This bacterial endonuclease offers a binder a mixed surface. Target helices present greasy side chains (L27, L31, A35, L81), and W53 and A56 lie on strands nearby. Charge is scattered among them: D11 is acidic, R18 and R54 are basic. A glycine-rich loop, G50 to G52, has little side chain to grip. The chemical problem is to cover the greasy parts while giving the charged and polar groups suitable partners. Everything said here about structure and binding is computed, and none of it has been measured.

Target, the endonuclease: MTGTVYLLHFDQPYRHARHYTGWTTNLGARLNEHATGHGARLLTVITEAGIGWRLARTWPGTRTRERRLKTQGGASRRCPLCGITPRHGVYQ

The binder is a 92-residue minibinder built of helices. Helix 1 supplies most of the contacts, and helices 2 and 3 add others.

Starting binder, the first incumbent: NEEGLSPEERERRRQERESEKFLRVMISQAAFLIEEGTGSRELGRKFYKWARKNRERLLRMVREFRRKHRKGFSLEEFLGLARRIVEAFKAA

## Variant 1: F78I

Problem: F78 sits on the binder's helix 3, where its ring packs against the target's L31. What is the predicted effect of F78I on binding to the target?

Solution: Negative, and by a large margin; the incumbent stays. The model finds no binding arrangement it trusts, so there are no new contacts to read. Isoleucine is still greasy but smaller and not aromatic, so lost contact area is a likely reason.

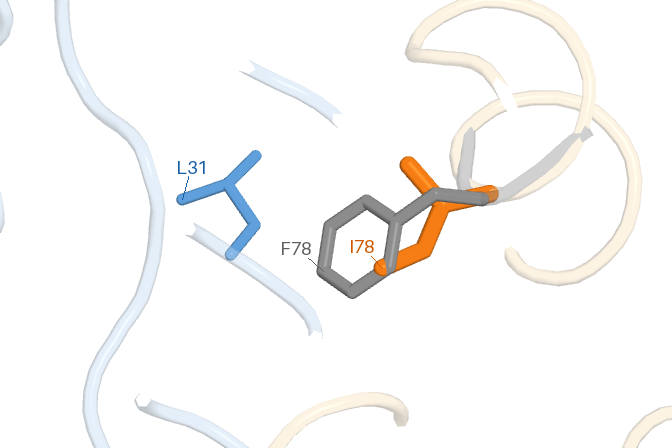
The old side chain (gray) and the new one (orange) of F78I are shown near the target's L31 (blue), with the variant laid onto the earlier design's pose. These views use one predicted model apiece and draw its polar contacts as dashes; the description keeps to bonds found in a majority of the models.

## Variant 2: Q29M

Problem: Q29, on helix 1, lies against the target's R54 and L55, and its side chain hydrogen-bonds to the backbone of L55. Does Q29M render the binder less effective, by prediction, at binding the target?

Solution: Yes, much less effective, and the swap is dropped. No trustworthy pose comes back. Methionine is similar in length but cannot make glutamine's hydrogen bond, which probably matters here.

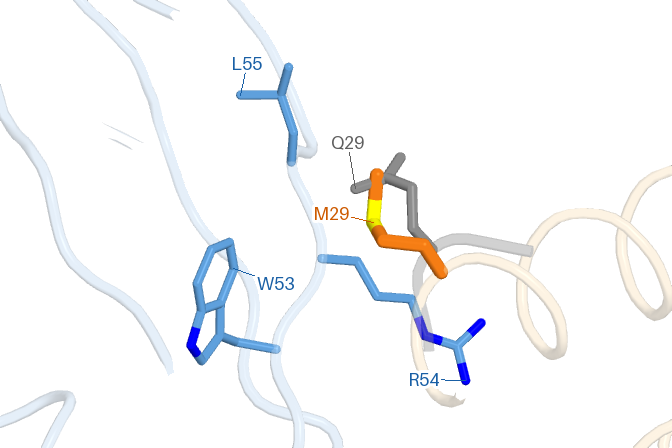
Q29M is shown with the target's W53, R54 and L55.

## Variant 3: E36D

Problem: E36 is on helix 1 and has no lasting contact with the target. The swap keeps the negative charge and shortens the side chain. Is E36D predicted to be harmful or helpful to the complex with the target?

Solution: Neither; it is roughly neutral, and the incumbent is kept. D36 finds no steady partner either. With nothing to lose and nothing gained, a flat result is unsurprising.

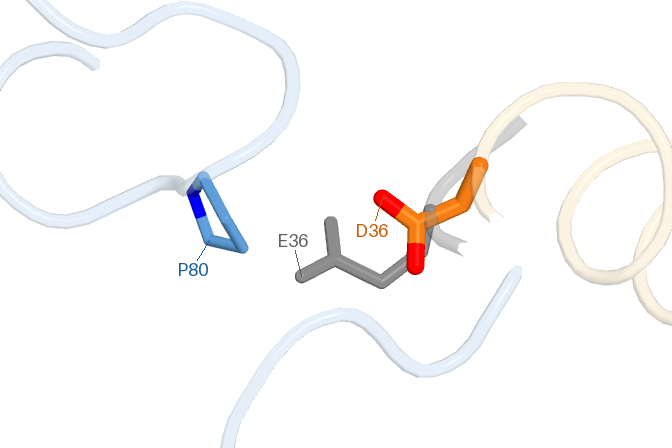
E36D is shown with the target's P80.

## Variant 4: S28G

Problem: S28, on helix 1, hydrogen-bonds to the target's D11, and its backbone makes another hydrogen bond to R54. Is predicted binding gained or reduced with S28G?

Solution: Reduced, plainly, so S28 stays. G28 keeps only a faint contact with R54 and the binder shifts in its pose. K21 loses T47, and R24 loses its packing on G50 and G52. Glycine has no hydroxyl to offer D11, which may be part of the cost.

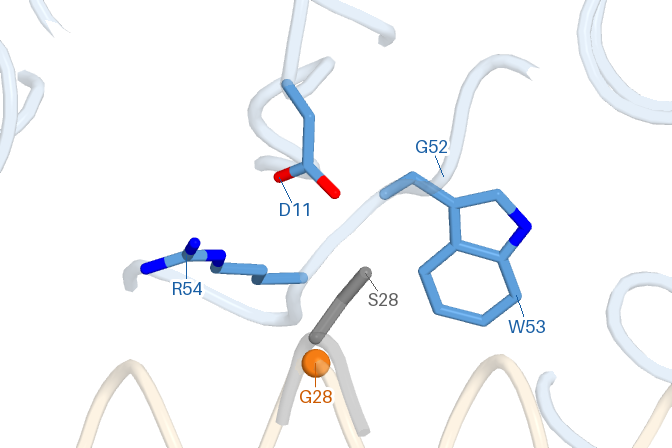
S28G is shown with the target's D11, G52, W53 and R54.

## Variant 5: R41N

Problem: R41, on helix 2, sits near the target's R87, positive charge facing positive charge. N41 would remove that clash. What is the expected effect of R41N on binding to the target?

Solution: Neutral; the incumbent keeps its arginine. N41 makes no steady contact with the target. The repulsion probably costs little in the model, since relieving it brings no visible benefit.

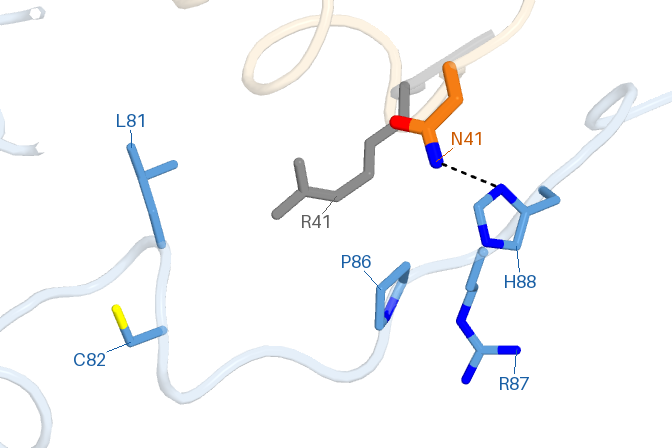
R41N is shown with the target's L81, C82, P86, R87 and H88.

## Variant 6: S28A

Problem: Back at S28, with its hydrogen bonds to D11 and R54 intact in the incumbent, the swap is now to alanine. Does S28A render the binder less effective at binding the target, as modelled?

Solution: Yes, far less effective, and it is not carried forward. The model settles on no reliable pose. Like glycine, alanine lacks the hydroxyl, so losing the D11 bond is again a plausible reason. Why alanine fares worse than glycine is not something the contacts explain.

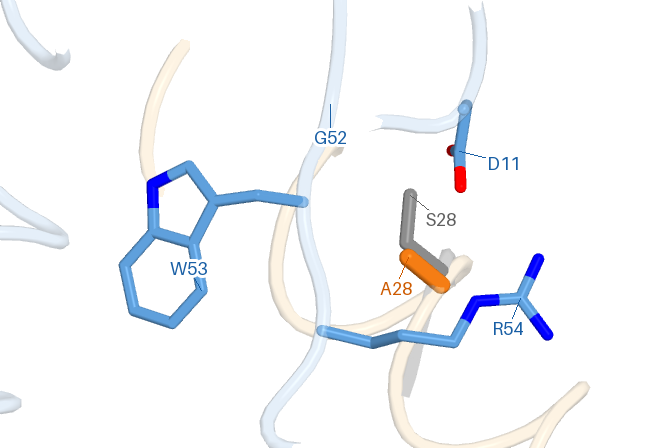
S28A is shown with the target's D11, G52, W53 and R54.

## Variant 7: Q29R

Problem: Q29 still packs on R54 and L55 and bonds to the backbone of L55. Arginine can also hydrogen-bond, but it is longer and positively charged. Is Q29R predicted to be harmful or helpful to the complex with the target?

Solution: Harmful, by a wide margin; Q29 remains. Once more no dependable pose emerges. A likely problem is the new positive charge being placed beside the target's own R54.

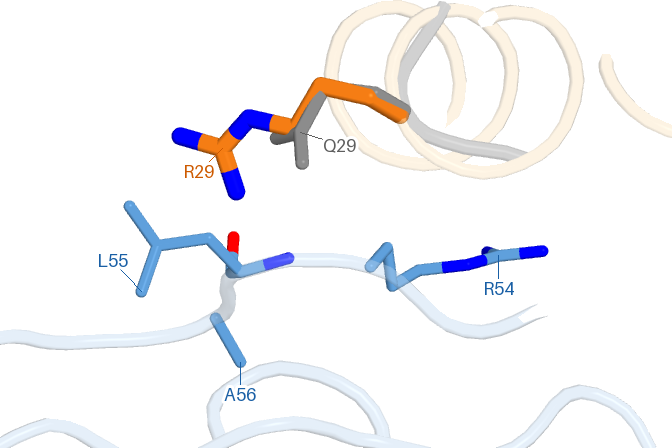
Q29R is shown with the target's R54, L55 and A56, the variant laid onto the earlier design's pose.

## Variant 8: Y48R

Problem: Y48 reaches from helix 2 to hydrogen-bond with the target's R54. The target's D11 is also close by. Is computed binding gained or reduced with Y48R?

Solution: Neither; it's about unchanged, and the incumbent stands. R48 forms a salt bridge with D11 but also sits close to R54, a like charge, and the backbone bond from S28 to R54 disappears. The attraction and the losses may roughly cancel.

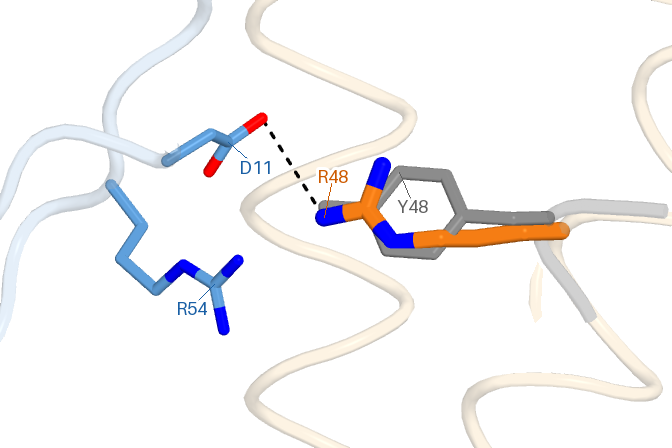
Y48R is shown with the target's D11 and R54.

## Variant 9: K21L

Problem: K21, on helix 1, packs against the target's T47. The swap trades a long charged side chain for a shorter greasy one. What is the predicted effect of K21L on binding to the target?

Solution: Positive, and K21L becomes part of the incumbent. L21 packs on both T47 and E48. Nearby, R24 gains a hydrogen bond to the backbone of T47, and S28 packs on G52. Leucine may suit this packing because it brings no charge that prefers water.

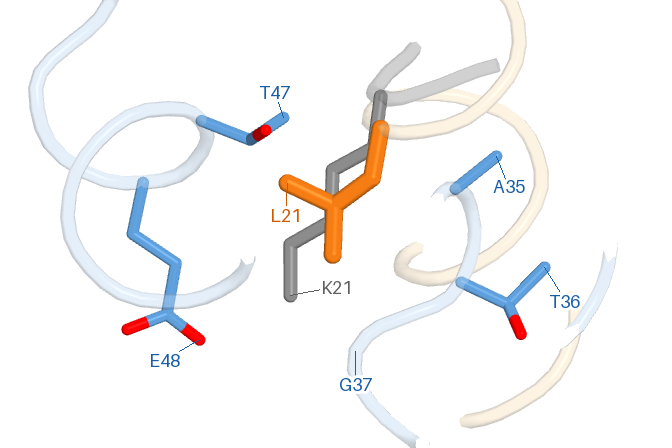
K21L is shown with the target's A35, T36, G37, T47 and E48.

## Variant 10: F78L

Problem: In the new incumbent, F78 on helix 3 still packs on the target's L31. Leucine is greasy too, but has no ring. Does F78L render the binder less effective, by prediction, at binding the target?

Solution: Yes, much less effective, so F78 is retained. L78 has no steady contact, and the pose shifts. E18, S28 and L75 pick up new contacts, while R24 loses G50 and G52 and S28 loses W53. As with isoleucine, the smaller side chain probably fails to replace the ring's contact area.

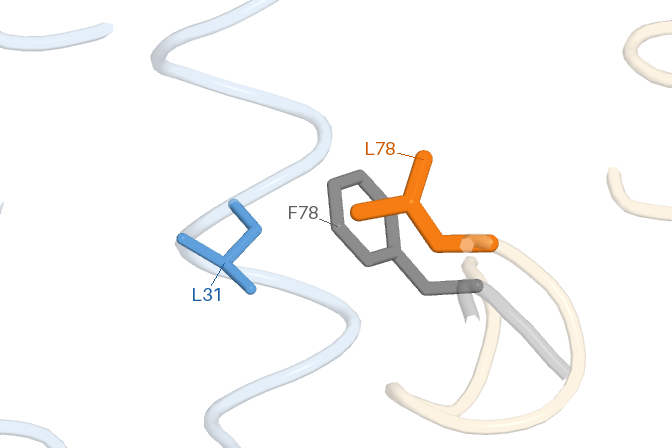
F78L is shown with the target's L31.

## Variant 11: E35M

Problem: E35, on helix 1, forms a salt bridge with the target's R54. Methionine is flexible and greasy, with no charge. Is E35M expected to be harmful or helpful to the complex with the target?

Solution: Harmful, plainly, and it is set aside. M35 has only a slight contact with R54, and Q29 no longer packs on L55. Losing the negative charge that pairs with arginine is the likeliest reason.

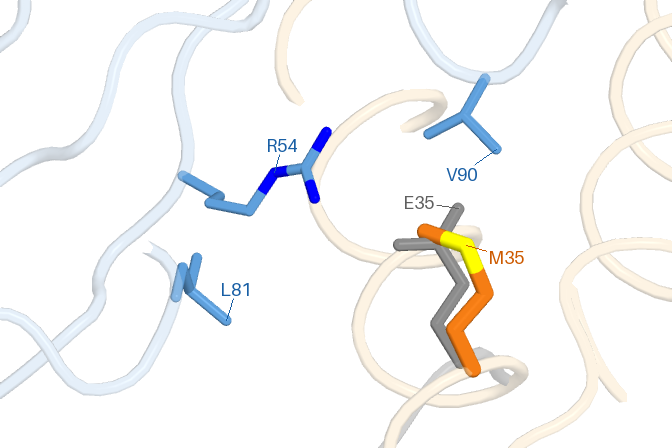
E35M is shown with the target's R54, L81 and V90.

## Variant 12: Y48R

Problem: This swap returns on a different background, the incumbent with L21. Here Y48 hydrogen-bonds to both D11 and R54 of the target. Is predicted binding gained or reduced with Y48R?

Solution: Reduced this time, so the tyrosine stays. R48 again pairs with D11 and crowds the like-charged R54, while the binder's R17 gains a salt bridge with E48. Tyrosine now serves both partners without carrying a charge, so arginine probably has more to replace than before.

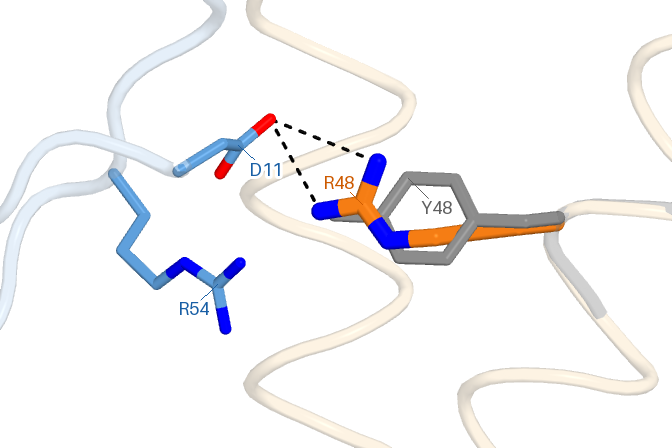
Y48R, on the incumbent with L21, is shown with the target's D11 and R54.

## Variant 13: E36M

Problem: E36, on helix 1, makes only slight contact with the target's P80 and L81, both nonpolar. What is the modelled effect of E36M on binding to the target?

Solution: Positive, and strongly so; the incumbent now carries M36 as well as L21. M36 packs firmly on P80 and L81. A greasy side chain likely suits these neighbours better than a charged one.

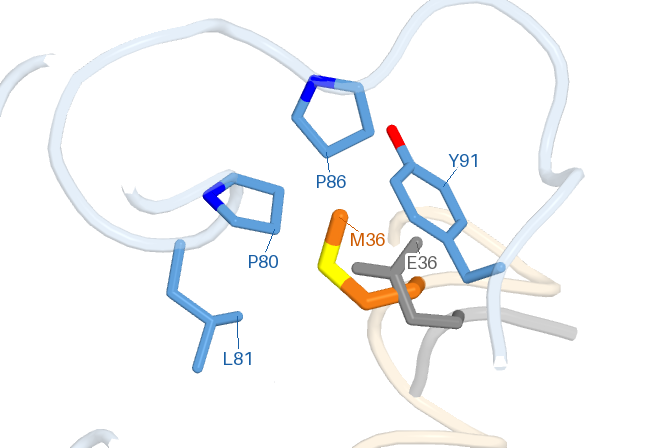
E36M is shown with the target's P80, L81, P86 and Y91.

## Variant 14: V25F

Problem: V25 packs from helix 1 against the target's A35 and W53. Phenylalanine would add bulk and a ring. Does V25F render the binder less effective at binding the target, as computed?

Solution: Yes, less effective, and V25 is kept. F25 touches the same two residues, but L21 trades T47 for T36, and both R24 and S28 lose G52. The extra bulk may push neighbouring side chains out of place.

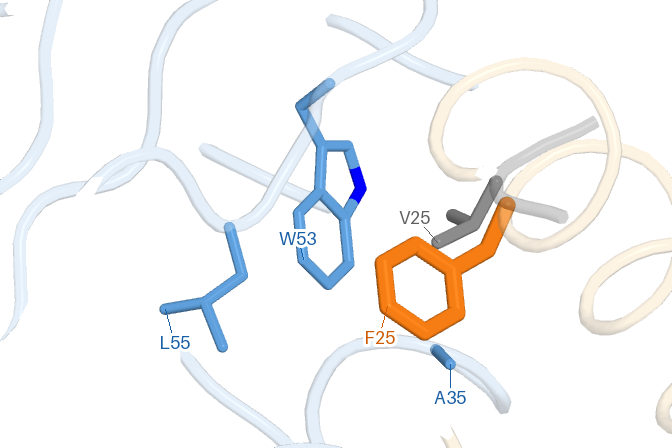
V25F is shown with the target's A35, W53 and L55.

## Variant 15: F32I

Problem: F32, on helix 1, packs against R54, A56, P80 and L81 of the target. Is F32I predicted to be harmful or helpful to the complex with the target?

Solution: Harmful, severely; the incumbent is unchanged. I32 keeps R54 and L81 but loses A56 and P80. The pose moves, and R24 lets go of G50 and G52 while S28 lets go of W53. Isoleucine is probably too small to cover what the ring covers.

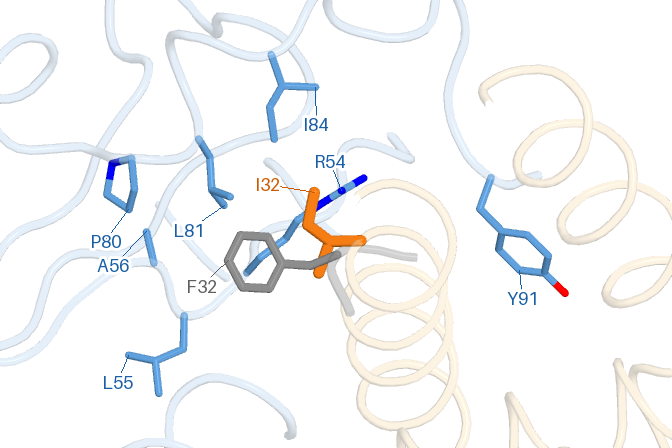
F32I is shown with the target's R54, L55, A56, P80, L81, I84 and Y91.

## Variant 16: F78W

Problem: F78 still rests on the target's L31. Tryptophan keeps the aromatic character and enlarges it. Is computed binding gained or reduced with F78W?

Solution: Gained, and the swap is carried forward. W78 packs on L31, A35 and W53. Elsewhere, E35 packs on L81, and R41 hydrogen-bonds to T85 despite sitting near R18, a like charge. The larger aromatic surface is a plausible source of the gain.

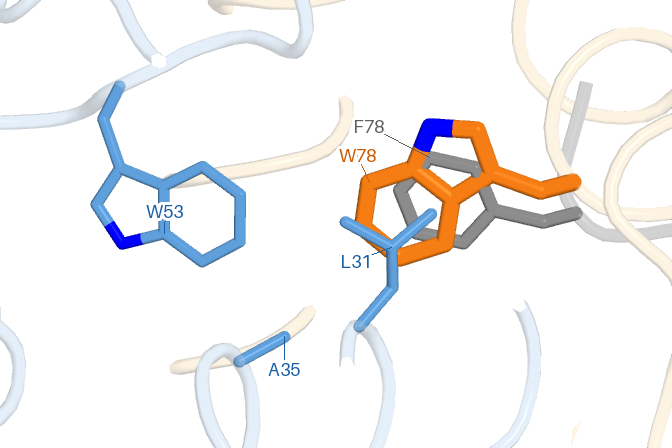
F78W is shown with the target's L31, A35 and W53.

## What this target wants from a binder

The best design overall is the last incumbent, which carries K21L, E36M and F78W. It is predicted to bind far better than the starting binder.

Final binder: NEEGLSPEERERRRQERESELFLRVMISQAAFLIEMGTGSRELGRKFYKWARKNRERLLRMVREFRRKHRKGFSLEEWLGLARRIVEAFKAA

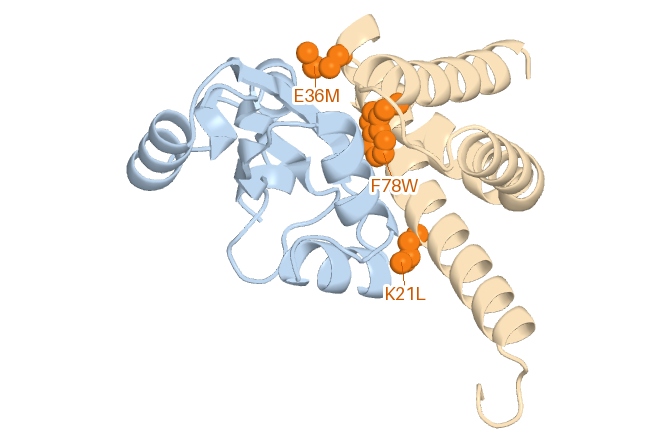
The whole final complex is shown with the target in pale blue, the binder in pale orange, and the side chains that differ from the start as orange spheres.

The predictions favor a greasy helix 1 face with polar groups at chosen points. Position 32 wants a large aromatic to cover A56, P80 and L81; isoleucine falls well short. Position 36 does best with a greasy side chain against P80 and L81, while either acid does equally little. Position 21 favors leucine over lysine beside T47 and E48. Position 25 prefers compact valine to phenylalanine against A35 and W53.

On helix 3, position 78 wants aromatic breadth over L31: tryptophan beats phenylalanine, and the smaller isoleucine and leucine both fail badly in the model.

The polar positions are less forgiving. Position 28 needs its serine near D11, and position 29 its glutamine at L55, where neither a greasy nor a positively charged replacement is tolerated. Position 35 should stay acidic to pair with R54. At position 48 tyrosine is the safer choice, though arginine's cost depends on the background. Position 41 seems tolerant, but its one swap was tried before the other changes were in place.

What to avoid, then, is shrinking the aromatics, stripping hydrogen-bonding groups near D11 and L55, or adding positive charge beside R54.